Side-chain replacements in a minibinder against a Pyrococcus kukulkanii nucleotidyltransferase family protein

The binder covers a largely hydrophobic surface formed by the target's N-terminal helices, the loop after them and a neighboring strand. The target is a nucleotidyltransferase family protein from Pyrococcus kukulkanii, possibly a single domain of it. All structures here are models, so every effect on binding is a prediction rather than a measurement.

Target sequence: MLNPKTRELKRFLNFLTLYPKLSQLREEWIEGLGIYGSFSRGENKEGSDVDIWIYTQEEDMIRVAKFQRKLRDTLKREVDLLVLTPKKIERLKKEDPIFLL

Starting binder, 67 residues: SIIFRLAPPLKKGERPLTEKEENREVRKIAQRFKDAVDNGEEDPVITMPHFSPEAVRRLKDLATRLV

The binder's first strand lies along target L33 and W53, while its two helices cover the face carrying target L9, F12 and L16. Each design makes replacements in the best binder so far, which I call the reference.

Judged against the starting reference, H50P/K60M confers no predicted change in binding. In a binder loop, H50 hydrogen-bonds to target R26, whereas proline only grazes target Y19, and neighboring F51 loses its hold on that tyrosine. On the second helix, M60 keeps the lysine's contact with target L13 and L16 but drops its hydrogen bond to T17. These polar contacts seem dispensable here.

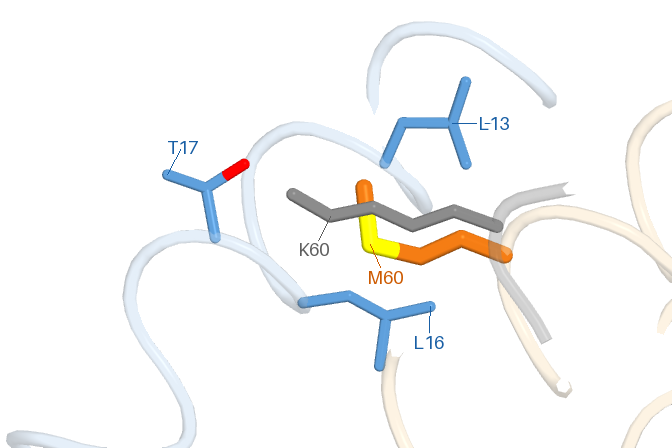
K60M beside target L13, L16 and T17, with the old side chain gray, the new one orange and target residues blue. The close-ups each come from a single predicted structure, whose polar contacts are dashed; the text counts only contacts that most of the models share.

S1V/P49A has a neutral influence on modeled binding. The binder's first residue only brushes the target as either serine or valine. Loop residue A49 keeps proline's backbone hydrogen bond to target Y19, which needs no particular side chain, although binder F51 loses its own.

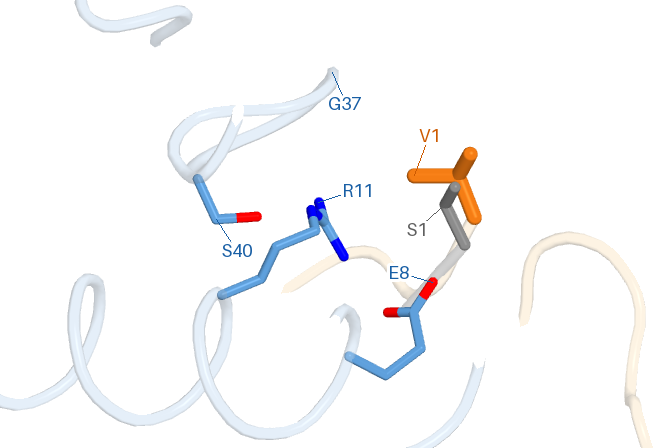
S1V with target E8, R11, G37 and S40.

The interaction made by the F51L variant is predicted to keep the strength of the reference. Leucine retains the loop's backbone hydrogen bond to target Y19 but gives up the ring's packing against it, so that aromatic contact probably contributes little.

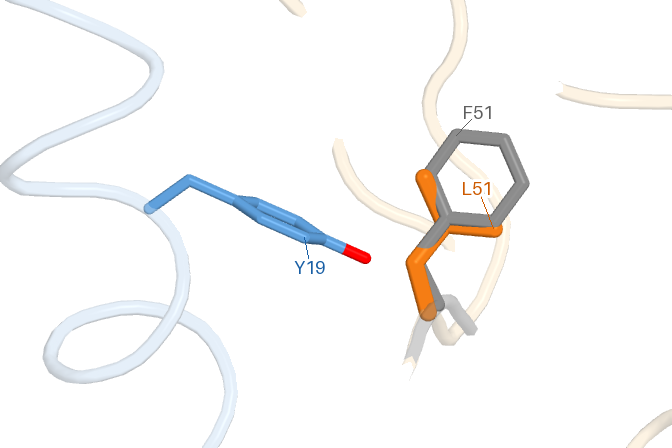
F51L next to target Y19.

F4M/L59V in the binder is likely on par with the reference. Strand residue F4 lies against target R11, F12, F15 and I35. Flexible, still hydrophobic methionine keeps the F15 contact and makes a backbone hydrogen bond with I35. On the second helix, V59 reaches target F12 and L16 as leucine does. Elsewhere, binder S1 gains a hydrogen bond to target G37, and binder F51 loses its Y19 contacts.

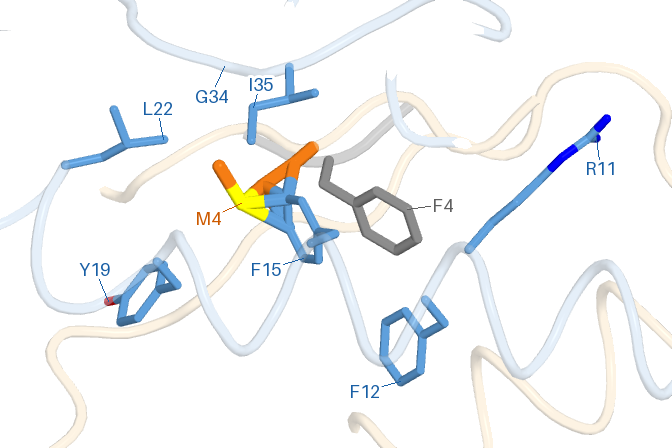
F4M among target R11, F12, F15, Y19, L22, G34 and I35.

The L59V variant alone is predicted to leave the binder just as able to bind. The shorter side chain still meets target F12 and L16, which suggests that a small hydrophobe is enough here.

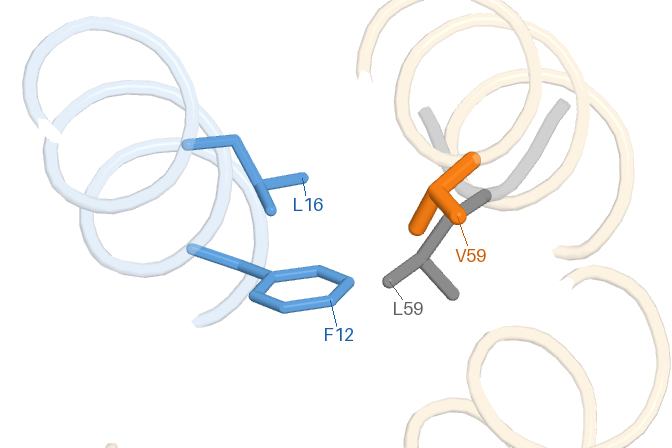
L59V facing target F12 and L16.

With P8Q/H50D, computed affinity holds steady. Loop position 8 makes only glancing contact as either residue. Aspartate at 50 loses the hydrogen bond to target R26 and forms no salt bridge in its place, again suggesting that this bond is optional. The starting binder remains the reference.

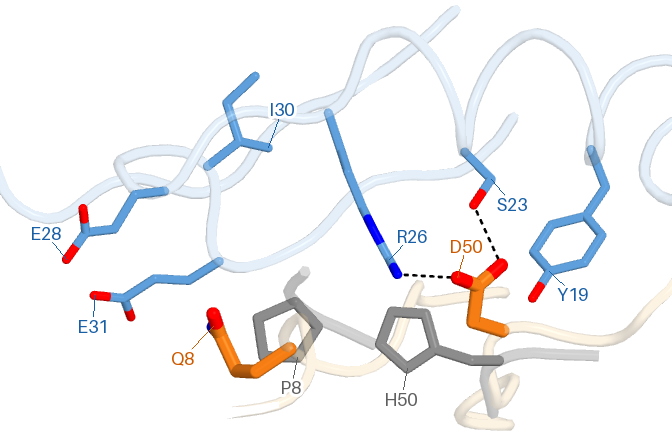
H50D and P8Q with target Y19, S23, R26, E28, I30 and E31.

Compared with the reference, D43G confers improved predicted binding. The loop aspartate sits at the fringe of target I98 and L101, and glycine makes no lasting contact at all. No new interaction explains the gain, though removing a charge beside hydrophobic residues may help. D43G is carried forward.

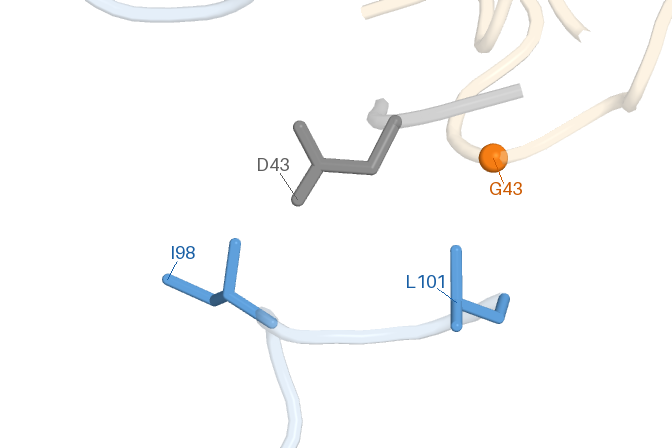
D43G near target I98 and L101.

F33Y/L59W strongly disfavors binding in the model. F33, on the first helix, rests against target E8, L9 and F12, but tyrosine keeps only F12. W59 holds target L16 and loses F12. The binder shifts position, and its strand trades hydrogen bonds to target R11 and E31 for others to I35 and W53. An added hydroxyl and a bulky indole may crowd this face, but their effects cannot be separated.

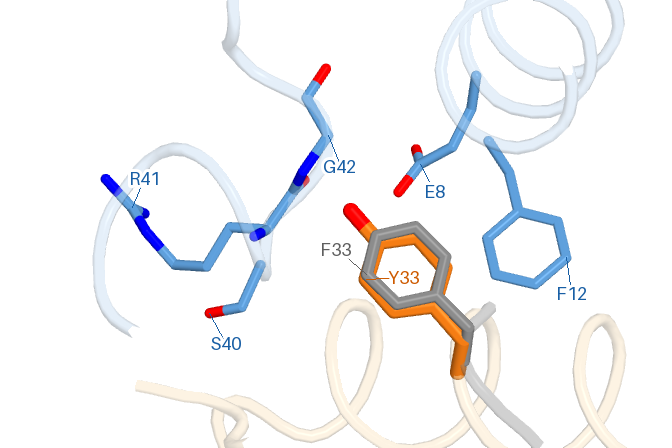
F33Y with target E8, F12, S40, R41 and G42, the old binder laid onto the new pose.

The modeled interaction of the L6I/G43N variant gains strength over the reference. Like leucine, strand residue I6 nestles among target F15, Y19, L22, S23 and L33 and pairs with the L33 backbone. Its contact with target R26 becomes a backbone hydrogen bond, while binder H50 loses its bond to that arginine. Uncharged N43 just skims target I98. Isoleucine's branching suits a strand, but either replacement could be responsible, and both enter the reference.

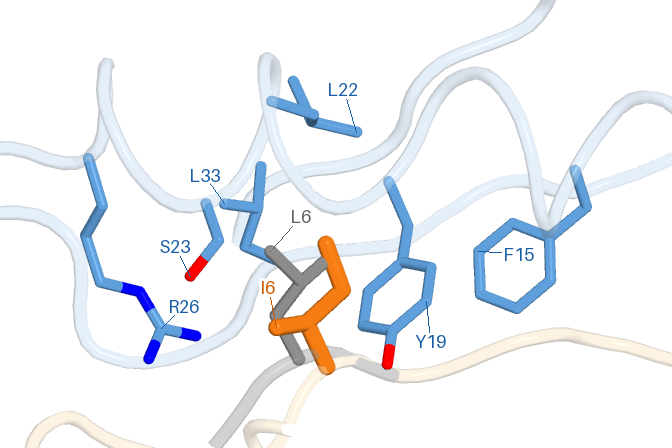
L6I among target F15, Y19, L22, S23, R26 and L33.

I2A/F4R likely makes a much poorer binder than the reference. A2 loses the backbone hydrogen bond to target R11. Arginine at 4 still touches target F15 but loses F12 and the backbone pairing with I35. Since methionine is tolerated there in an earlier design, a charge in this hydrophobic patch is a plausible cause, though I2A may contribute.

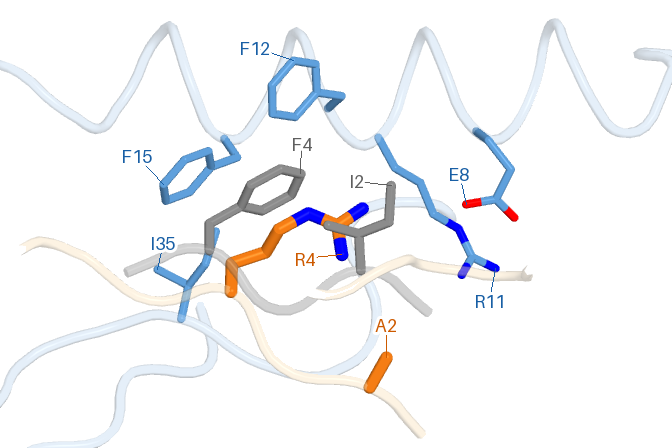
F4R and I2A with target E8, R11, F12, F15 and I35.

The A7P/D61N variant is expected to leave the binder better able to bind. Just past the strand, P7 keeps alanine's backbone hydrogen bond to target R26, and binder R5 gains contact with target G32. Helix position 61 has no lasting target contact before or after. Proline may stiffen the loop in a useful shape, or losing a negative charge may matter. The pair becomes part of the reference.

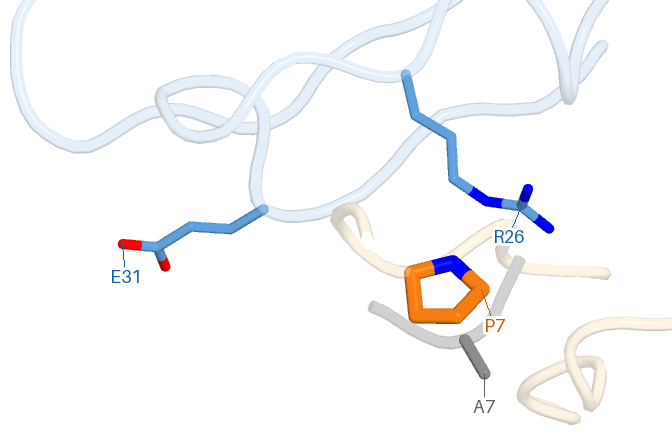
A7P beside target R26 and E31.

With I3Y, predicted affinity falls sharply. Strand residue I3 leans on target W53, whereas the longer tyrosine lies against target Y36 and I98 instead. Binder R5 also loses target G32 and W53, and binder P8 loses target E31. This single replacement appears to unsettle the seating of the strand.

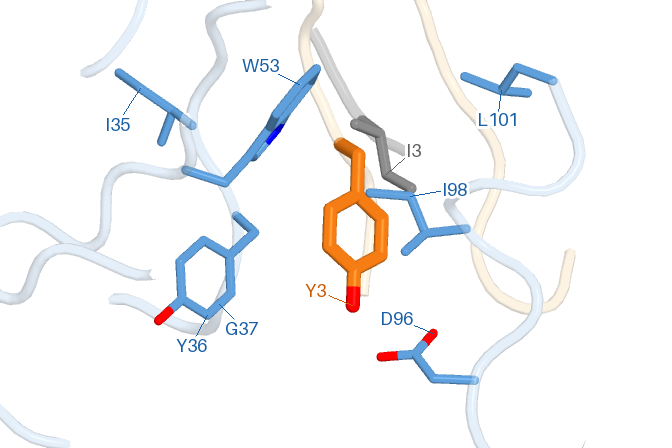
I3Y with target I35, Y36, G37, W53, D96, I98 and L101.

Against the reference, I2V/I6M confers greatly diminished predicted binding. V2 gains a backbone hydrogen bond to target E8, and M6 keeps most of isoleucine's neighbors, exchanging target R26 for S23. However, binder R5 and P8 lose their contacts with target E31 and G32. Unbranched methionine may brace the strand less well, but it is not tested alone.

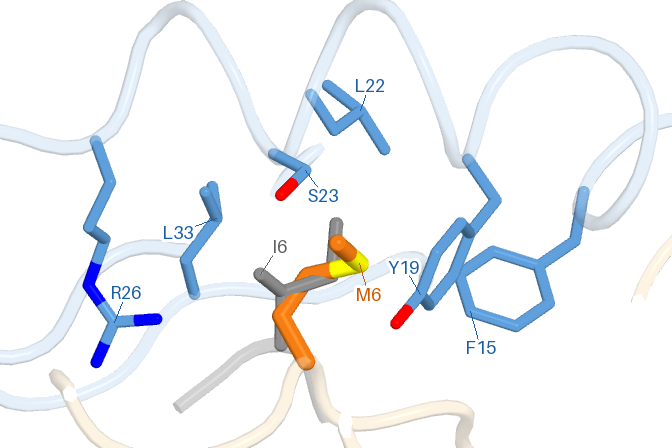
I6M among target F15, Y19, L22, S23, R26 and L33.

P9A/L59N heavily disfavors modeled binding. In the reference, loop residue P9 lies over target R26, E27 and E28, and L59 covers target F12 and L16. The variant cannot be placed reliably on the target, so its contacts are unknown. A looser loop and a polar amide on a hydrophobic face are both reasonable suspects.

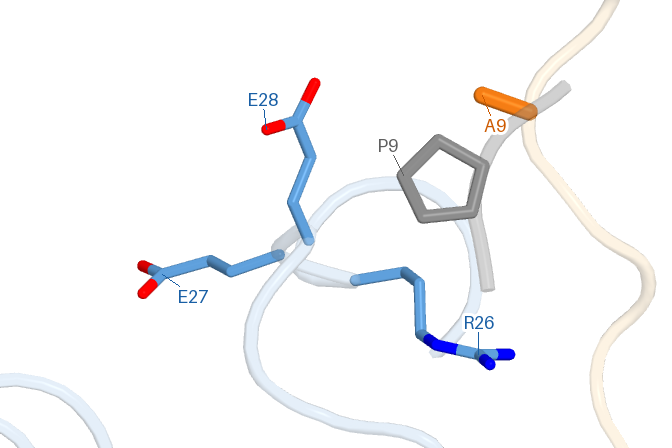
P9A with target R26, E27 and E28.

The predicted interaction of the V37T/V67L variant loses much strength against the reference. T37, on the first helix, still meets target K5 and E8, and terminal L67 still meets target K5 and L9. Farther away, binder I6 rearranges, and binder R5 and P8 lose target G32 and E31, respectively. The local contacts do not explain so large a drop.

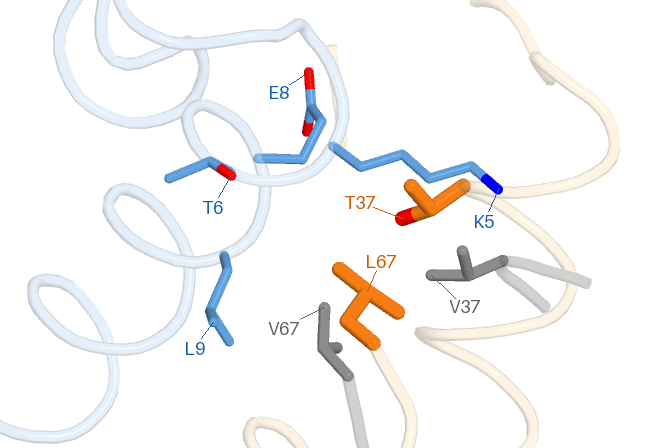
V67L and V37T with target K5, T6, E8 and L9.

F33W/L59I is likely a far weaker binder than the reference. W33 keeps target E8, L9 and F12, and I59 keeps F12 and L16, yet binder R5 loses target E31 and G32. Valine, branched like isoleucine, is tolerated at 59 in the starting binder, so I suspect the larger ring at 33, although this design does not isolate it.

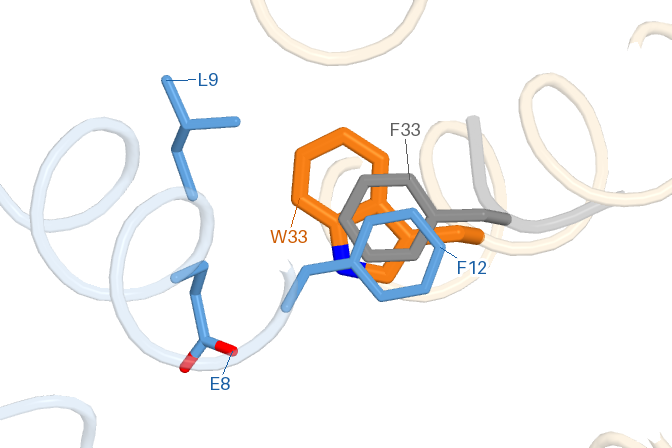
F33W against target E8, L9 and F12.

The S1Y/R5H variant is predicted to leave the binder much less able to bind. Y1 swaps serine's hydrogen bond to target R11 for contact with G37. In the strand, the shorter H5 keeps target W53 but loses G32 and the hydrogen bond to the E31 backbone. Binder P8 and P9 also slip from target E31 and E27. Arginine's reach may help secure this stretch, though the tyrosine could share the blame.

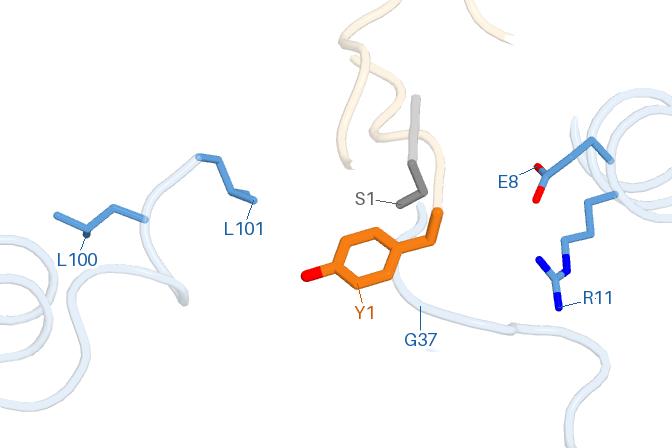
S1Y with target E8, R11, G37, L100 and L101.

With I6L/H50L, computed affinity drops steeply. Leucine at 6 keeps target Y19, L22 and L33 but loses F15, R26 and the backbone pairing with L33. L50 leaves target R26 and only grazes Y19. Earlier designs tolerate changes at 50, which points toward position 6. Still, leucine makes those lost contacts in the starting binder, so its fit probably depends on its neighbors.

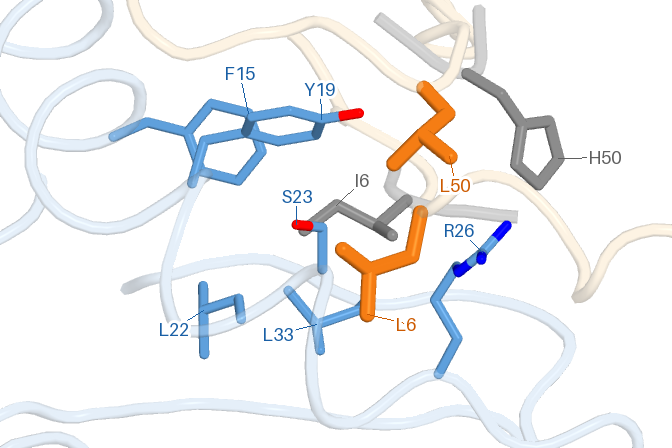
I6L and H50L with target F15, Y19, L22, S23, R26 and L33.

The best design overall carries L6I/A7P/D43N/D61N. It is predicted to bind far better than the starting binder, with a confidently modeled interface.

Final binder: SIIFRIPPPLKKGERPLTEKEENREVRKIAQRFKDAVDNGEENPVITMPHFSPEAVRRLKNLATRLV

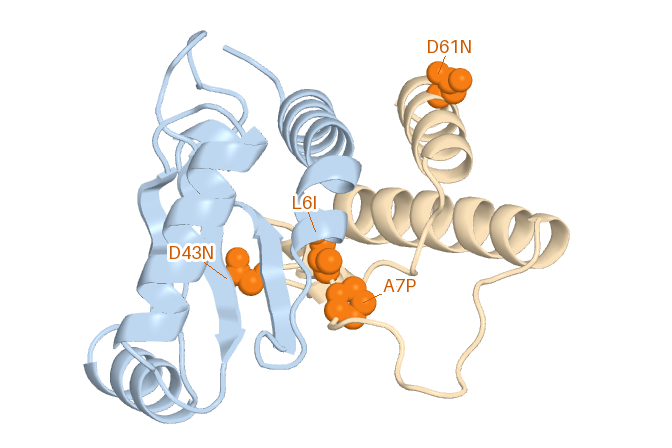
The final complex, with the target pale blue, the binder pale orange and side chains that differ from the start shown as orange spheres.

The predictions favor a well-seated binder strand. It has a compact hydrophobe at 3 against target W53, a nonpolar residue at 4 beside target F15, arginine at 5 reaching target E31 and G32, and isoleucine at 6 among target F15, Y19, L22 and L33. Prolines at 7 to 9 then follow the target loop from R26 to E31. Lost contact with target E31 or G32 recurs in many of the poorer designs.

On the helical face, the models favor phenylalanine at binder 33, leucine or valine at 59 against target F12 and L16, and the original valines at 37 and 67 near target K5. An uncharged residue is preferred at binder 43, while positions 49 to 51 and 60 look permissive in the starting binder.

The clearest thing to avoid is tyrosine at binder 3. A charge at 4, methionine at 6, histidine at 5, larger rings at 33, and bulky or polar residues at 59 also accompany large predicted losses, but each appears only alongside a second replacement, so those warnings are less certain.